# Mutating an antibody Fv against a SpoVG family protein

The starting design was an antibody Fv modelled against a SpoVG family protein from *Chakrabartyella piscis*. All structures and binding effects described here were predicted by computation, and none was measured in a laboratory.

Target: MKIDVKIGDIRENANPKAYATAVLDNCFVVSGIRILNGKHGDFVAMPSYKNSKGEYTDYCHPITKEFKKEFNSAILEAFEQKQLQSLEHEEAPNWSQQQTM

Starting design: VH: EVKLVESGGDLVKPGGSLKLSCAASGFTFSKFYMSWVRQTPDKRLEWVATITDGGSGTYYPDSVKGRFTISRDNAKNTLYLQMSSLKSEDTAMYYCARPHEFPTEGFGYWGQGTTVTVSS VL: DIELTQSPSSLTVTAGEKVTMSCKSSQSLAYPGVDEVFLTWYQQKPGQPPKLLIYWVDERLSGVPDRFTGSGSGRDFTLTISSVQAEDLAVYYCQNYYYDIYTFGAGTKLELK

Numbering is sequential along each chain, and binder residues are labelled VH or VL.

VH sat against the target loop from Arg11 to Asn15, where VH Lys31 paired with Glu12, VH Asp53 paired with Arg11, and VH Phe32 lay against Asn13. VL Tyr31, Val34, Glu36, Phe38 and Trp56 gathered around the target segment from Leu36 to Phe43, while VL Tyr98 and Tyr99 rested on target Tyr56. Each step was made from the running best, initially this design, and compared with it.

## Step 1: VL position 98

Mutating VL tyrosine 98 to arginine left predicted binding about the same, and the mutation was not kept. The tyrosine had rested on target Tyr56, which the arginine only grazed. This ring contact therefore appeared dispensable.

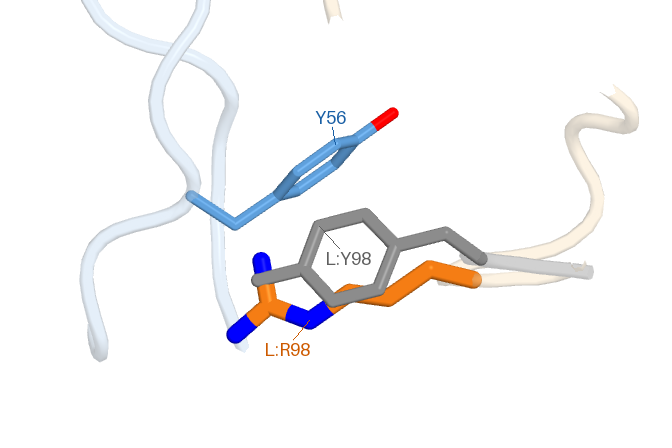
VL tyrosine 98 (gray) to arginine (orange), with target Tyr56 in blue. These views use one predicted model apiece and draw its polar contacts as dashes; the discussion ignores those that don't recur across predictions.

## Step 2: VH position 103, VL positions 33 and 98

VH proline 103 to leucine, VL glycine 33 to tyrosine and VL tyrosine 98 to phenylalanine were together computed to be neutral and were set aside. The leucine gave up the proline's contacts with target Ala14 and Asn15, but the pose shifted and VH Thr104 and Glu105 engaged that loop instead. VL Tyr33 lay against target Lys68, replacing a backbone hydrogen bond, and VL Phe98 stayed on target Tyr56. Gains and losses may have balanced.

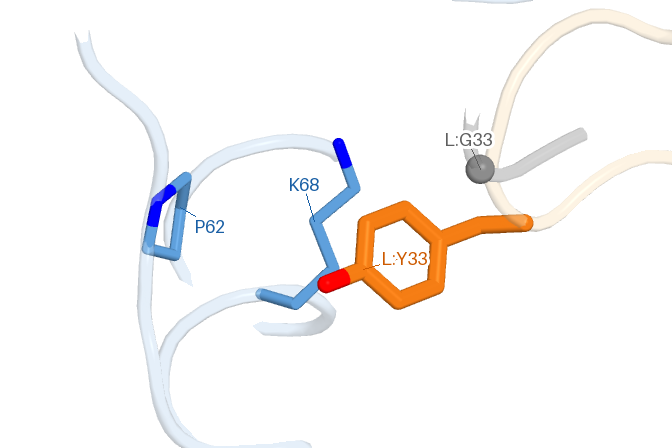
VL glycine 33 to tyrosine, with target Pro62 and Lys68.

## Step 3: VH position 101, VL position 34

VH glutamate 101 to glutamine and VL valine 34 to tryptophan gave a better predicted binder, which became the running best. The valine had reached only target Phe43. The larger indole also covered target Val44 and Asn72 and donated a hydrogen bond to the Val44 backbone. VH residue 101 merely brushed target Asn13 in either form, so the tryptophan seemed the likelier cause, although it was not tested alone.

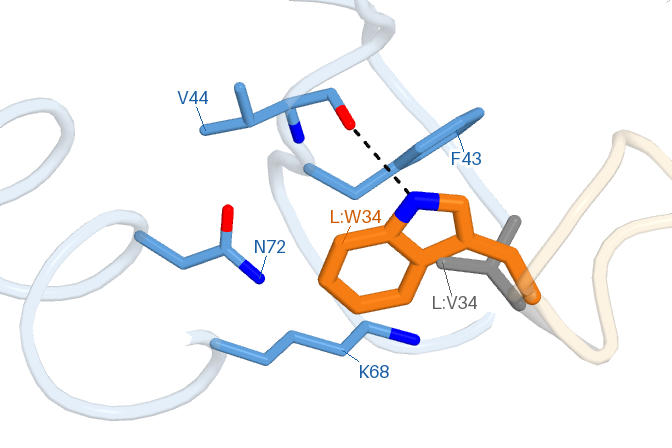
VL valine 34 to tryptophan, with target Phe43, Val44, Lys68 and Asn72.

## Step 4: VH positions 33 and 52, VL position 98

Predicted binding hardly changed with VH tyrosine 33 to aspartate, VH threonine 52 to asparagine and VL tyrosine 98 to phenylalanine, so the running best stood. The aspartate turned a hydrogen bond with target Arg11 into a salt bridge. The asparagine, like the threonine, scarcely reached that arginine, and the phenylalanine preserved the contact with target Tyr56.

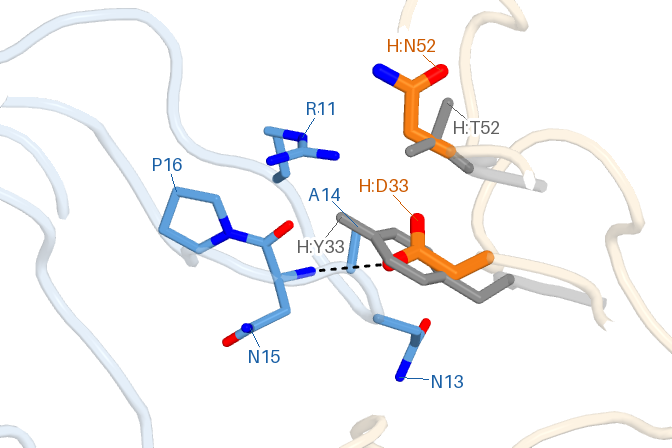
VH tyrosine 33 to aspartate and threonine 52 to asparagine, with target Arg11, Ala14 and Asn15.

## Step 5: VH position 32, VL positions 32 and 34

The combination of VH phenylalanine 32 to leucine, VL proline 32 to leucine and VL tryptophan 34 to phenylalanine was computed to be strongly unfavorable and was dropped. No reliable pose emerged. Losing the VH ring against target Asn13, or the indole's hydrogen bond to target Val44, could have contributed.

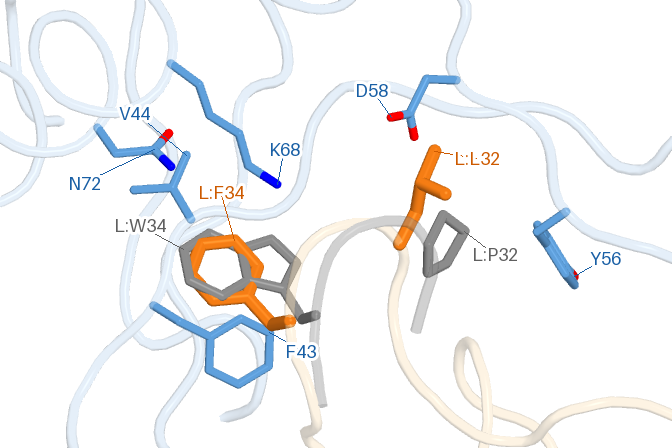
VL tryptophan 34 to phenylalanine and proline 32 to leucine, with target Phe43, Val44, Tyr56 and Asp58.

## Step 6: VH position 32, VL positions 36 and 100

VH phenylalanine 32 to leucine, VL glutamate 36 to glutamine and VL aspartate 100 to asparagine made a far poorer predicted binder, which was discarded. It could not be placed on the target with confidence. VL Glu36 had hydrogen-bonded to the backbone of target Lys39 and His40, a role that may suit a carboxylate better than an amide, but the mutations' effects could not be separated.

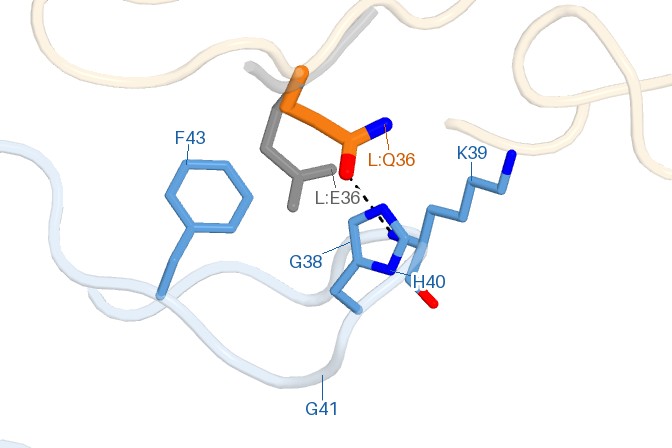
VL glutamate 36 to glutamine, with target Gly38, Lys39, His40 and Phe43.

## Step 7: VH position 33

On its own, VH tyrosine 33 to aspartate was computed to be neutral and was not retained. The salt bridge with target Arg11 formed again, along with a backbone hydrogen bond to target Asn13. Elsewhere, VL Glu59 lost its salt bridge with target Lys39 and VL Trp56 left target Asn37, perhaps offsetting the gains.

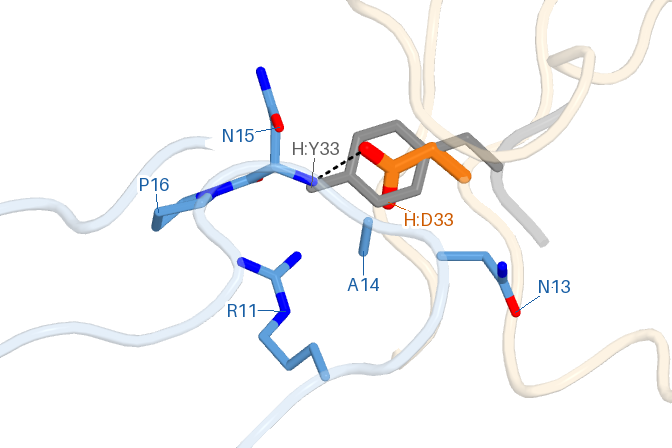
VH tyrosine 33 to aspartate, with target Arg11, Asn13, Ala14 and Asn15.

## Step 8: VH positions 33 and 52, VL position 101

VH tyrosine 33 to aspartate, VH threonine 52 to asparagine and VL isoleucine 101 to methionine were computed to be favorable, and all entered the running best. VH Asp33 paired with target Arg11, which VH Asn52 only skimmed. The methionine lightly touched target Tyr56, whereas the isoleucine had made no lasting contact. Comparison with steps 4 and 7 suggested a role for the methionine in this combination, but the contacts did not explain the gain.

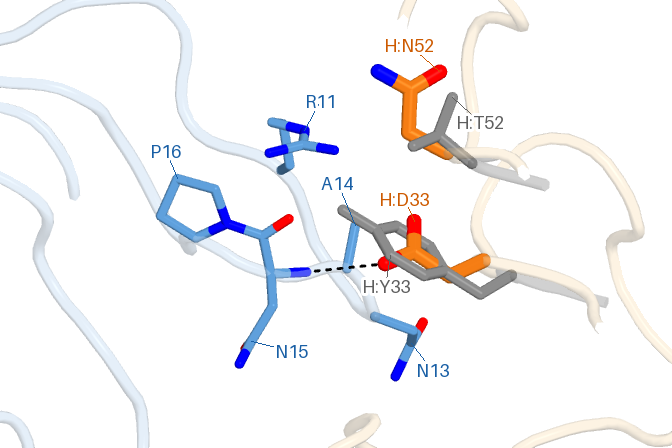
VH tyrosine 33 to aspartate and threonine 52 to asparagine, with target Arg11 and Asn13 through Pro16.

## Step 9: VH position 104

Changing VH threonine 104 to tyrosine produced a much poorer predicted binder, and the threonine stayed. It had hydrogen-bonded to the backbone of target Asn37. The tyrosine lay against target Asn15 and Asn37 and bonded to the latter, while VH Phe102 lost contact with target Glu12 and Lys17. The bulky ring may have gained its contacts by displacing its neighbors.

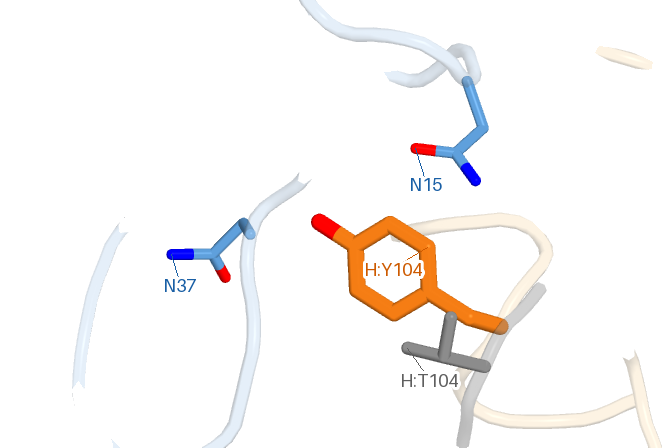
VH threonine 104 to tyrosine, with target Asn15 and Asn37.

## Step 10: VH position 101

VH glutamine 101 to tyrosine was computed to be unfavorable and was not kept. In the running best, the glutamine had come to hydrogen-bond with target Asn13 through both backbone and side chain. The tyrosine made only glancing contact, suggesting that a flexible amide fitted this polar spot better than a ring.

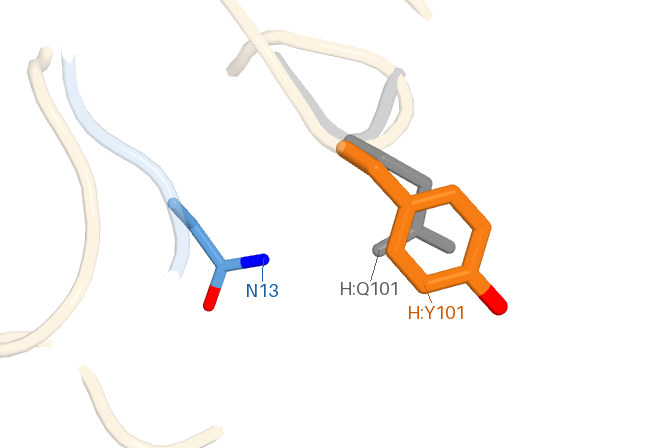
VH glutamine 101 to tyrosine, with target Asn13.

## Step 11: VL positions 34 and 98

Reverting VL tryptophan 34 to valine, together with VL tyrosine 98 to phenylalanine, gave a poorer predicted binder, and neither was kept. The valine still met target Phe43 but fell short of Val44 and Asn72, while the phenylalanine remained on target Tyr56. Since VL Phe98 had appeared in neutral variants, the result supported the inference that the tryptophan mattered.

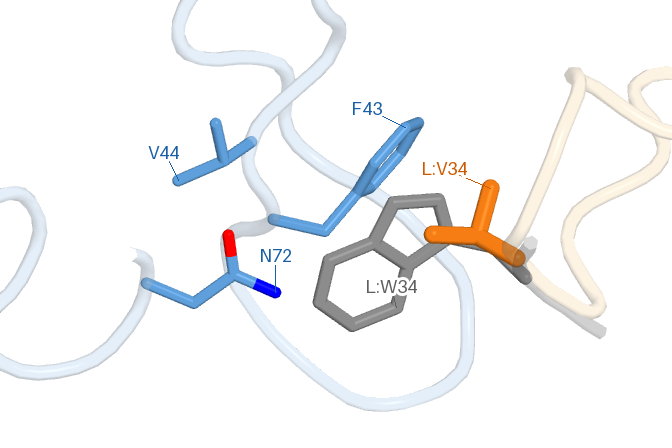
VL tryptophan 34 to valine, with target Phe43, Val44 and Asn72.

## Step 12: VH position 32, VL positions 97 and 98

With VH phenylalanine 32 to valine, VL tyrosine 97 to histidine and VL tyrosine 98 to arginine, the Fv was a far poorer predicted binder, and the running best stood. The valine largely withdrew from target Asn13, as did the arginine from target Tyr56. The histidine kept a hydrogen bond to target Asn15 but lost the packing. The arginine alone had been neutral in step 1, which cast suspicion on the other mutations.

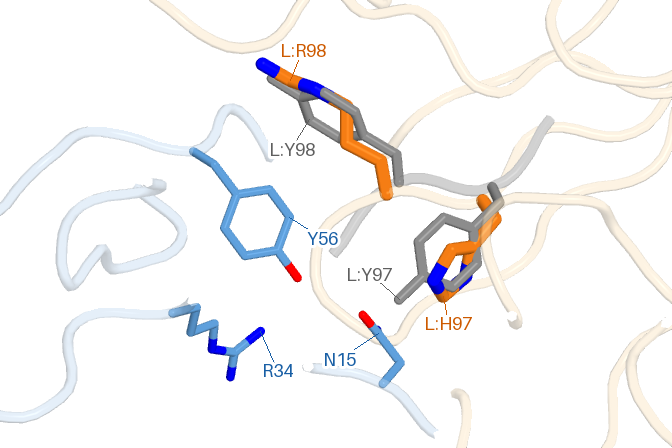
VL tyrosine 97 to histidine and tyrosine 98 to arginine, with target Asn15, Arg34 and Tyr56.

## Step 13: VH position 103

VH proline 103 to phenylalanine yielded a better predicted binder and was carried forward. The proline had rested on target Ala14 and Asn15, yet the phenylalanine made no persistent target contact. Instead, neighboring VH Thr104 settled against target Asn13 and Ala14. The benefit was probably indirect, perhaps because replacing the constrained proline let the loop rearrange.

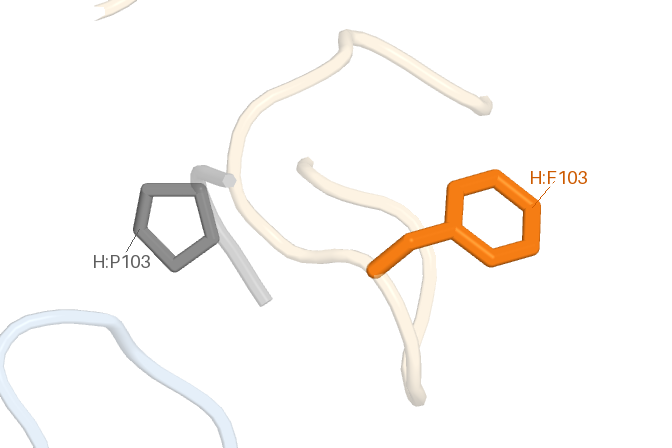
VH proline 103 to phenylalanine, with the old binder laid onto the new pose and no target residue near enough to draw.

## Step 14: VL positions 36, 56 and 97

VL glutamate 36 to serine, tryptophan 56 to threonine and tyrosine 97 to serine were computed to be highly unfavorable and were discarded. The original side chains had engaged target Gly38 through His40, Phe43 and Asn15. The short replacements probably could not span those distances, although the pose was too uncertain to show this.

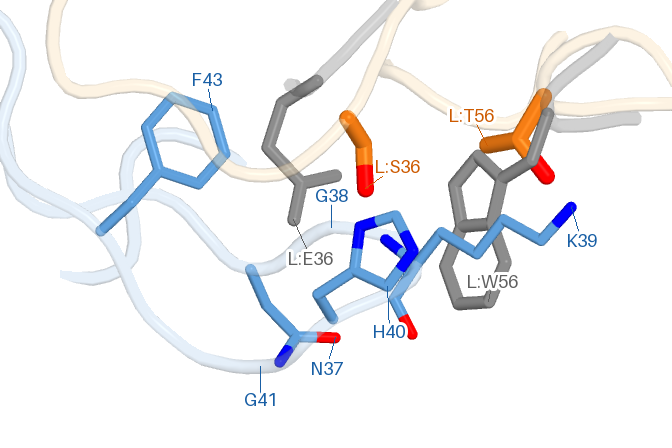
VL glutamate 36 to serine and tryptophan 56 to threonine, laid onto the earlier pose, with target Gly38, Lys39, His40 and Phe43.

## Step 15: VH position 99, VL positions 98 and 99

Combining VH proline 99 to serine, VL tyrosine 98 to aspartate and VL tyrosine 99 to glutamate gave a much poorer predicted binder, which was set aside. VH residue 99 remained marginal to target Asn13. VL Asp98 and Glu99 formed salt bridges with target Lys50 and Arg34, respectively. However, the pose shifted, VL Asp1 lost its own bridge to Lys50, and the contacts of VL Tyr99 with target Ala45, Met46, Ser48 and Tyr56 vanished. The new charge pairs apparently could not compensate.

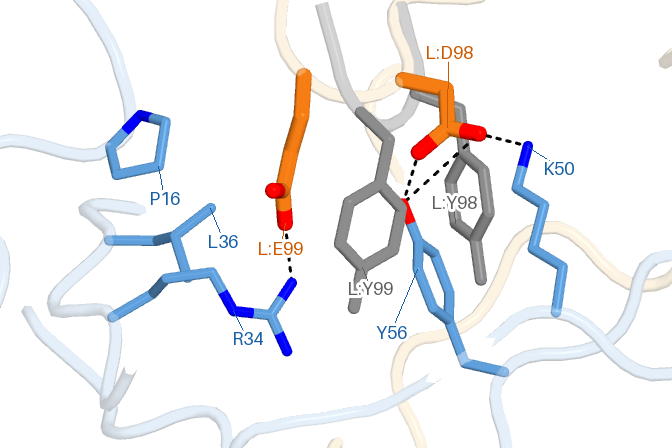
VL tyrosine 98 to aspartate and tyrosine 99 to glutamate, with the old binder laid onto the new pose beside target Arg34, Lys50 and Tyr56.

## Step 16: VH positions 32 and 59, VL position 98

VH phenylalanine 32 to proline, VH tyrosine 59 to lysine and VL tyrosine 98 to tryptophan were computed to be unfavorable, leaving the running best unchanged. The proline still met target Asn13 and the tryptophan target Tyr56, while the lysine lost a faint contact with target Tyr19. VH Thr104 and Glu105 lost hydrogen bonds to target Asn15 as VH Asp33 gained contacts on that loop, so no single cause stood out.

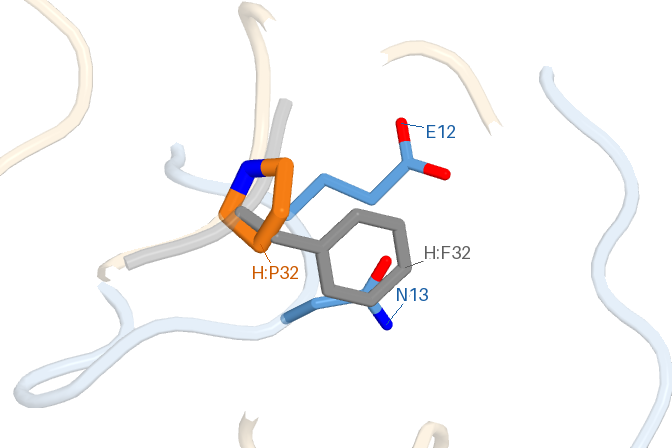
VH phenylalanine 32 to proline, with the old binder laid onto the new pose beside target Glu12 and Asn13.

## Step 17: VH positions 32 and 33, VL position 38

The variant carrying VH phenylalanine 32 to histidine, VH aspartate 33 to tryptophan and VL phenylalanine 38 to histidine was a far poorer predicted binder and was dropped. It had no dependable pose. Tryptophan could not reproduce the salt bridge with target Arg11, and the smaller, more polar histidines may have fitted less well against target Asn13 and Phe43.

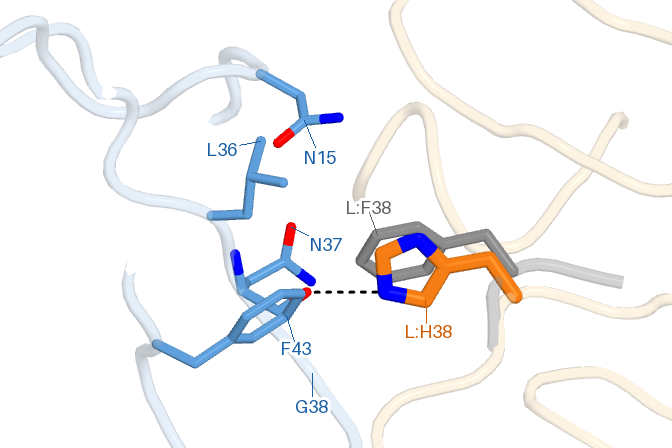
VL phenylalanine 38 to histidine, with target Asn37, Gly38 and Phe43.

## Step 18: VL position 31

VL tyrosine 31 to arginine was computed to be strongly unfavorable and was not kept. The tyrosine had covered a hydrophobic patch formed by target Leu36, Phe43 and Ala45. The arginine turned instead toward target Ser48, Tyr56 and Asp58, and VL Trp34 lost its hold on target Val44 and Asn72. The new salt bridge with Asp58 seemed a poor exchange for this packing.

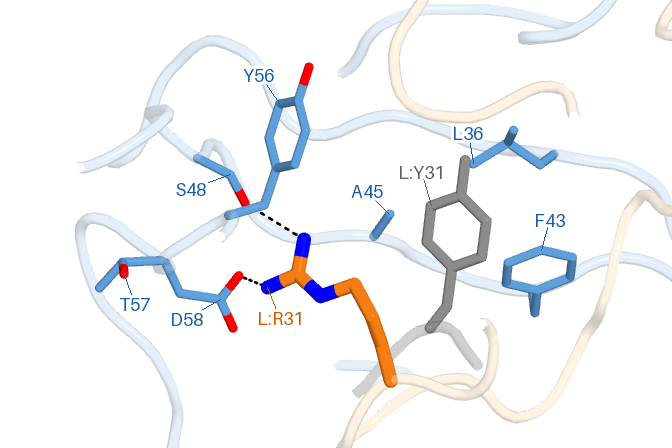
VL tyrosine 31 to arginine, with target Leu36, Phe43, Ala45, Ser48, Tyr56 and Asp58.

## The final design

The best design overall came from step 13 and was a far better predicted binder than the start, with a confidently modelled interface. It carried VH Asp33, Asn52, Gln101 and Phe103, and VL Trp34 and Met101.

Final design: VH: EVKLVESGGDLVKPGGSLKLSCAASGFTFSKFDMSWVRQTPDKRLEWVATINDGGSGTYYPDSVKGRFTISRDNAKNTLYLQMSSLKSEDTAMYYCARPHQFFTEGFGYWGQGTTVTVSS VL: DIELTQSPSSLTVTAGEKVTMSCKSSQSLAYPGWDEVFLTWYQQKPGQPPKLLIYWVDERLSGVPDRFTGSGSGRDFTLTISSVQAEDLAVYYCQNYYYDMYTFGAGTKLELK

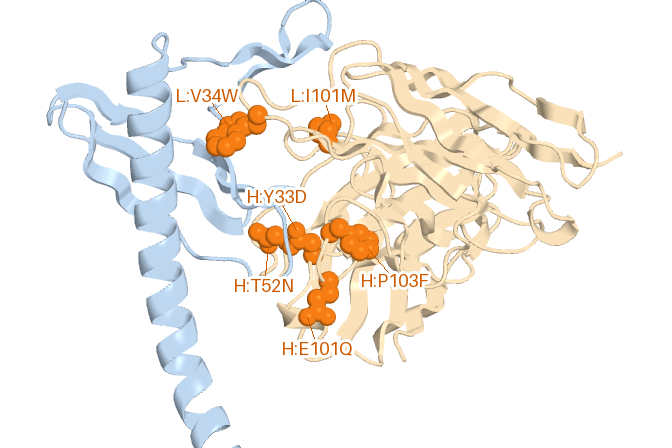
The final complex, with the target pale blue, the binder pale orange and the side chains that differ from the start as orange spheres.

## What this target wants from a binder

The predictions favored aromatic cover around target Phe43, supplied by VL Tyr31, Trp34 and Phe38, with the tryptophan also bonding to the target Val44 backbone. Beside this patch, the target loop from Gly38 to His40 was held by a carboxylate at VL 36, a large ring at VL 56, and acids at VL 58 and 59 facing Lys39. VL Tyr97 met target Asn15, and VL Tyr99 spanned the surface between target Arg34 and Tyr56. Of these positions, only VL 31 was mutated alone, so the other preferences remained inferences.

Along the target loop from Arg11 to Asn15, the predictions favored glutamine at VH 101 and threonine at VH 104 over tyrosine, and phenylalanine over proline at VH 103. VH 33 accepted either tyrosine or aspartate. VH Phe32 appeared worth keeping, since every variant that replaced it was a poorer predicted binder, although each carried other mutations too.

The changes to avoid, by these predictions, were a charged residue in place of VL Tyr31 or probably VL Tyr99, bulky rings at VH 101 and 104, and shortening VL 36, 56 and 97 together. A new salt bridge was no assurance of better predicted binding, especially when it cost broad aromatic packing.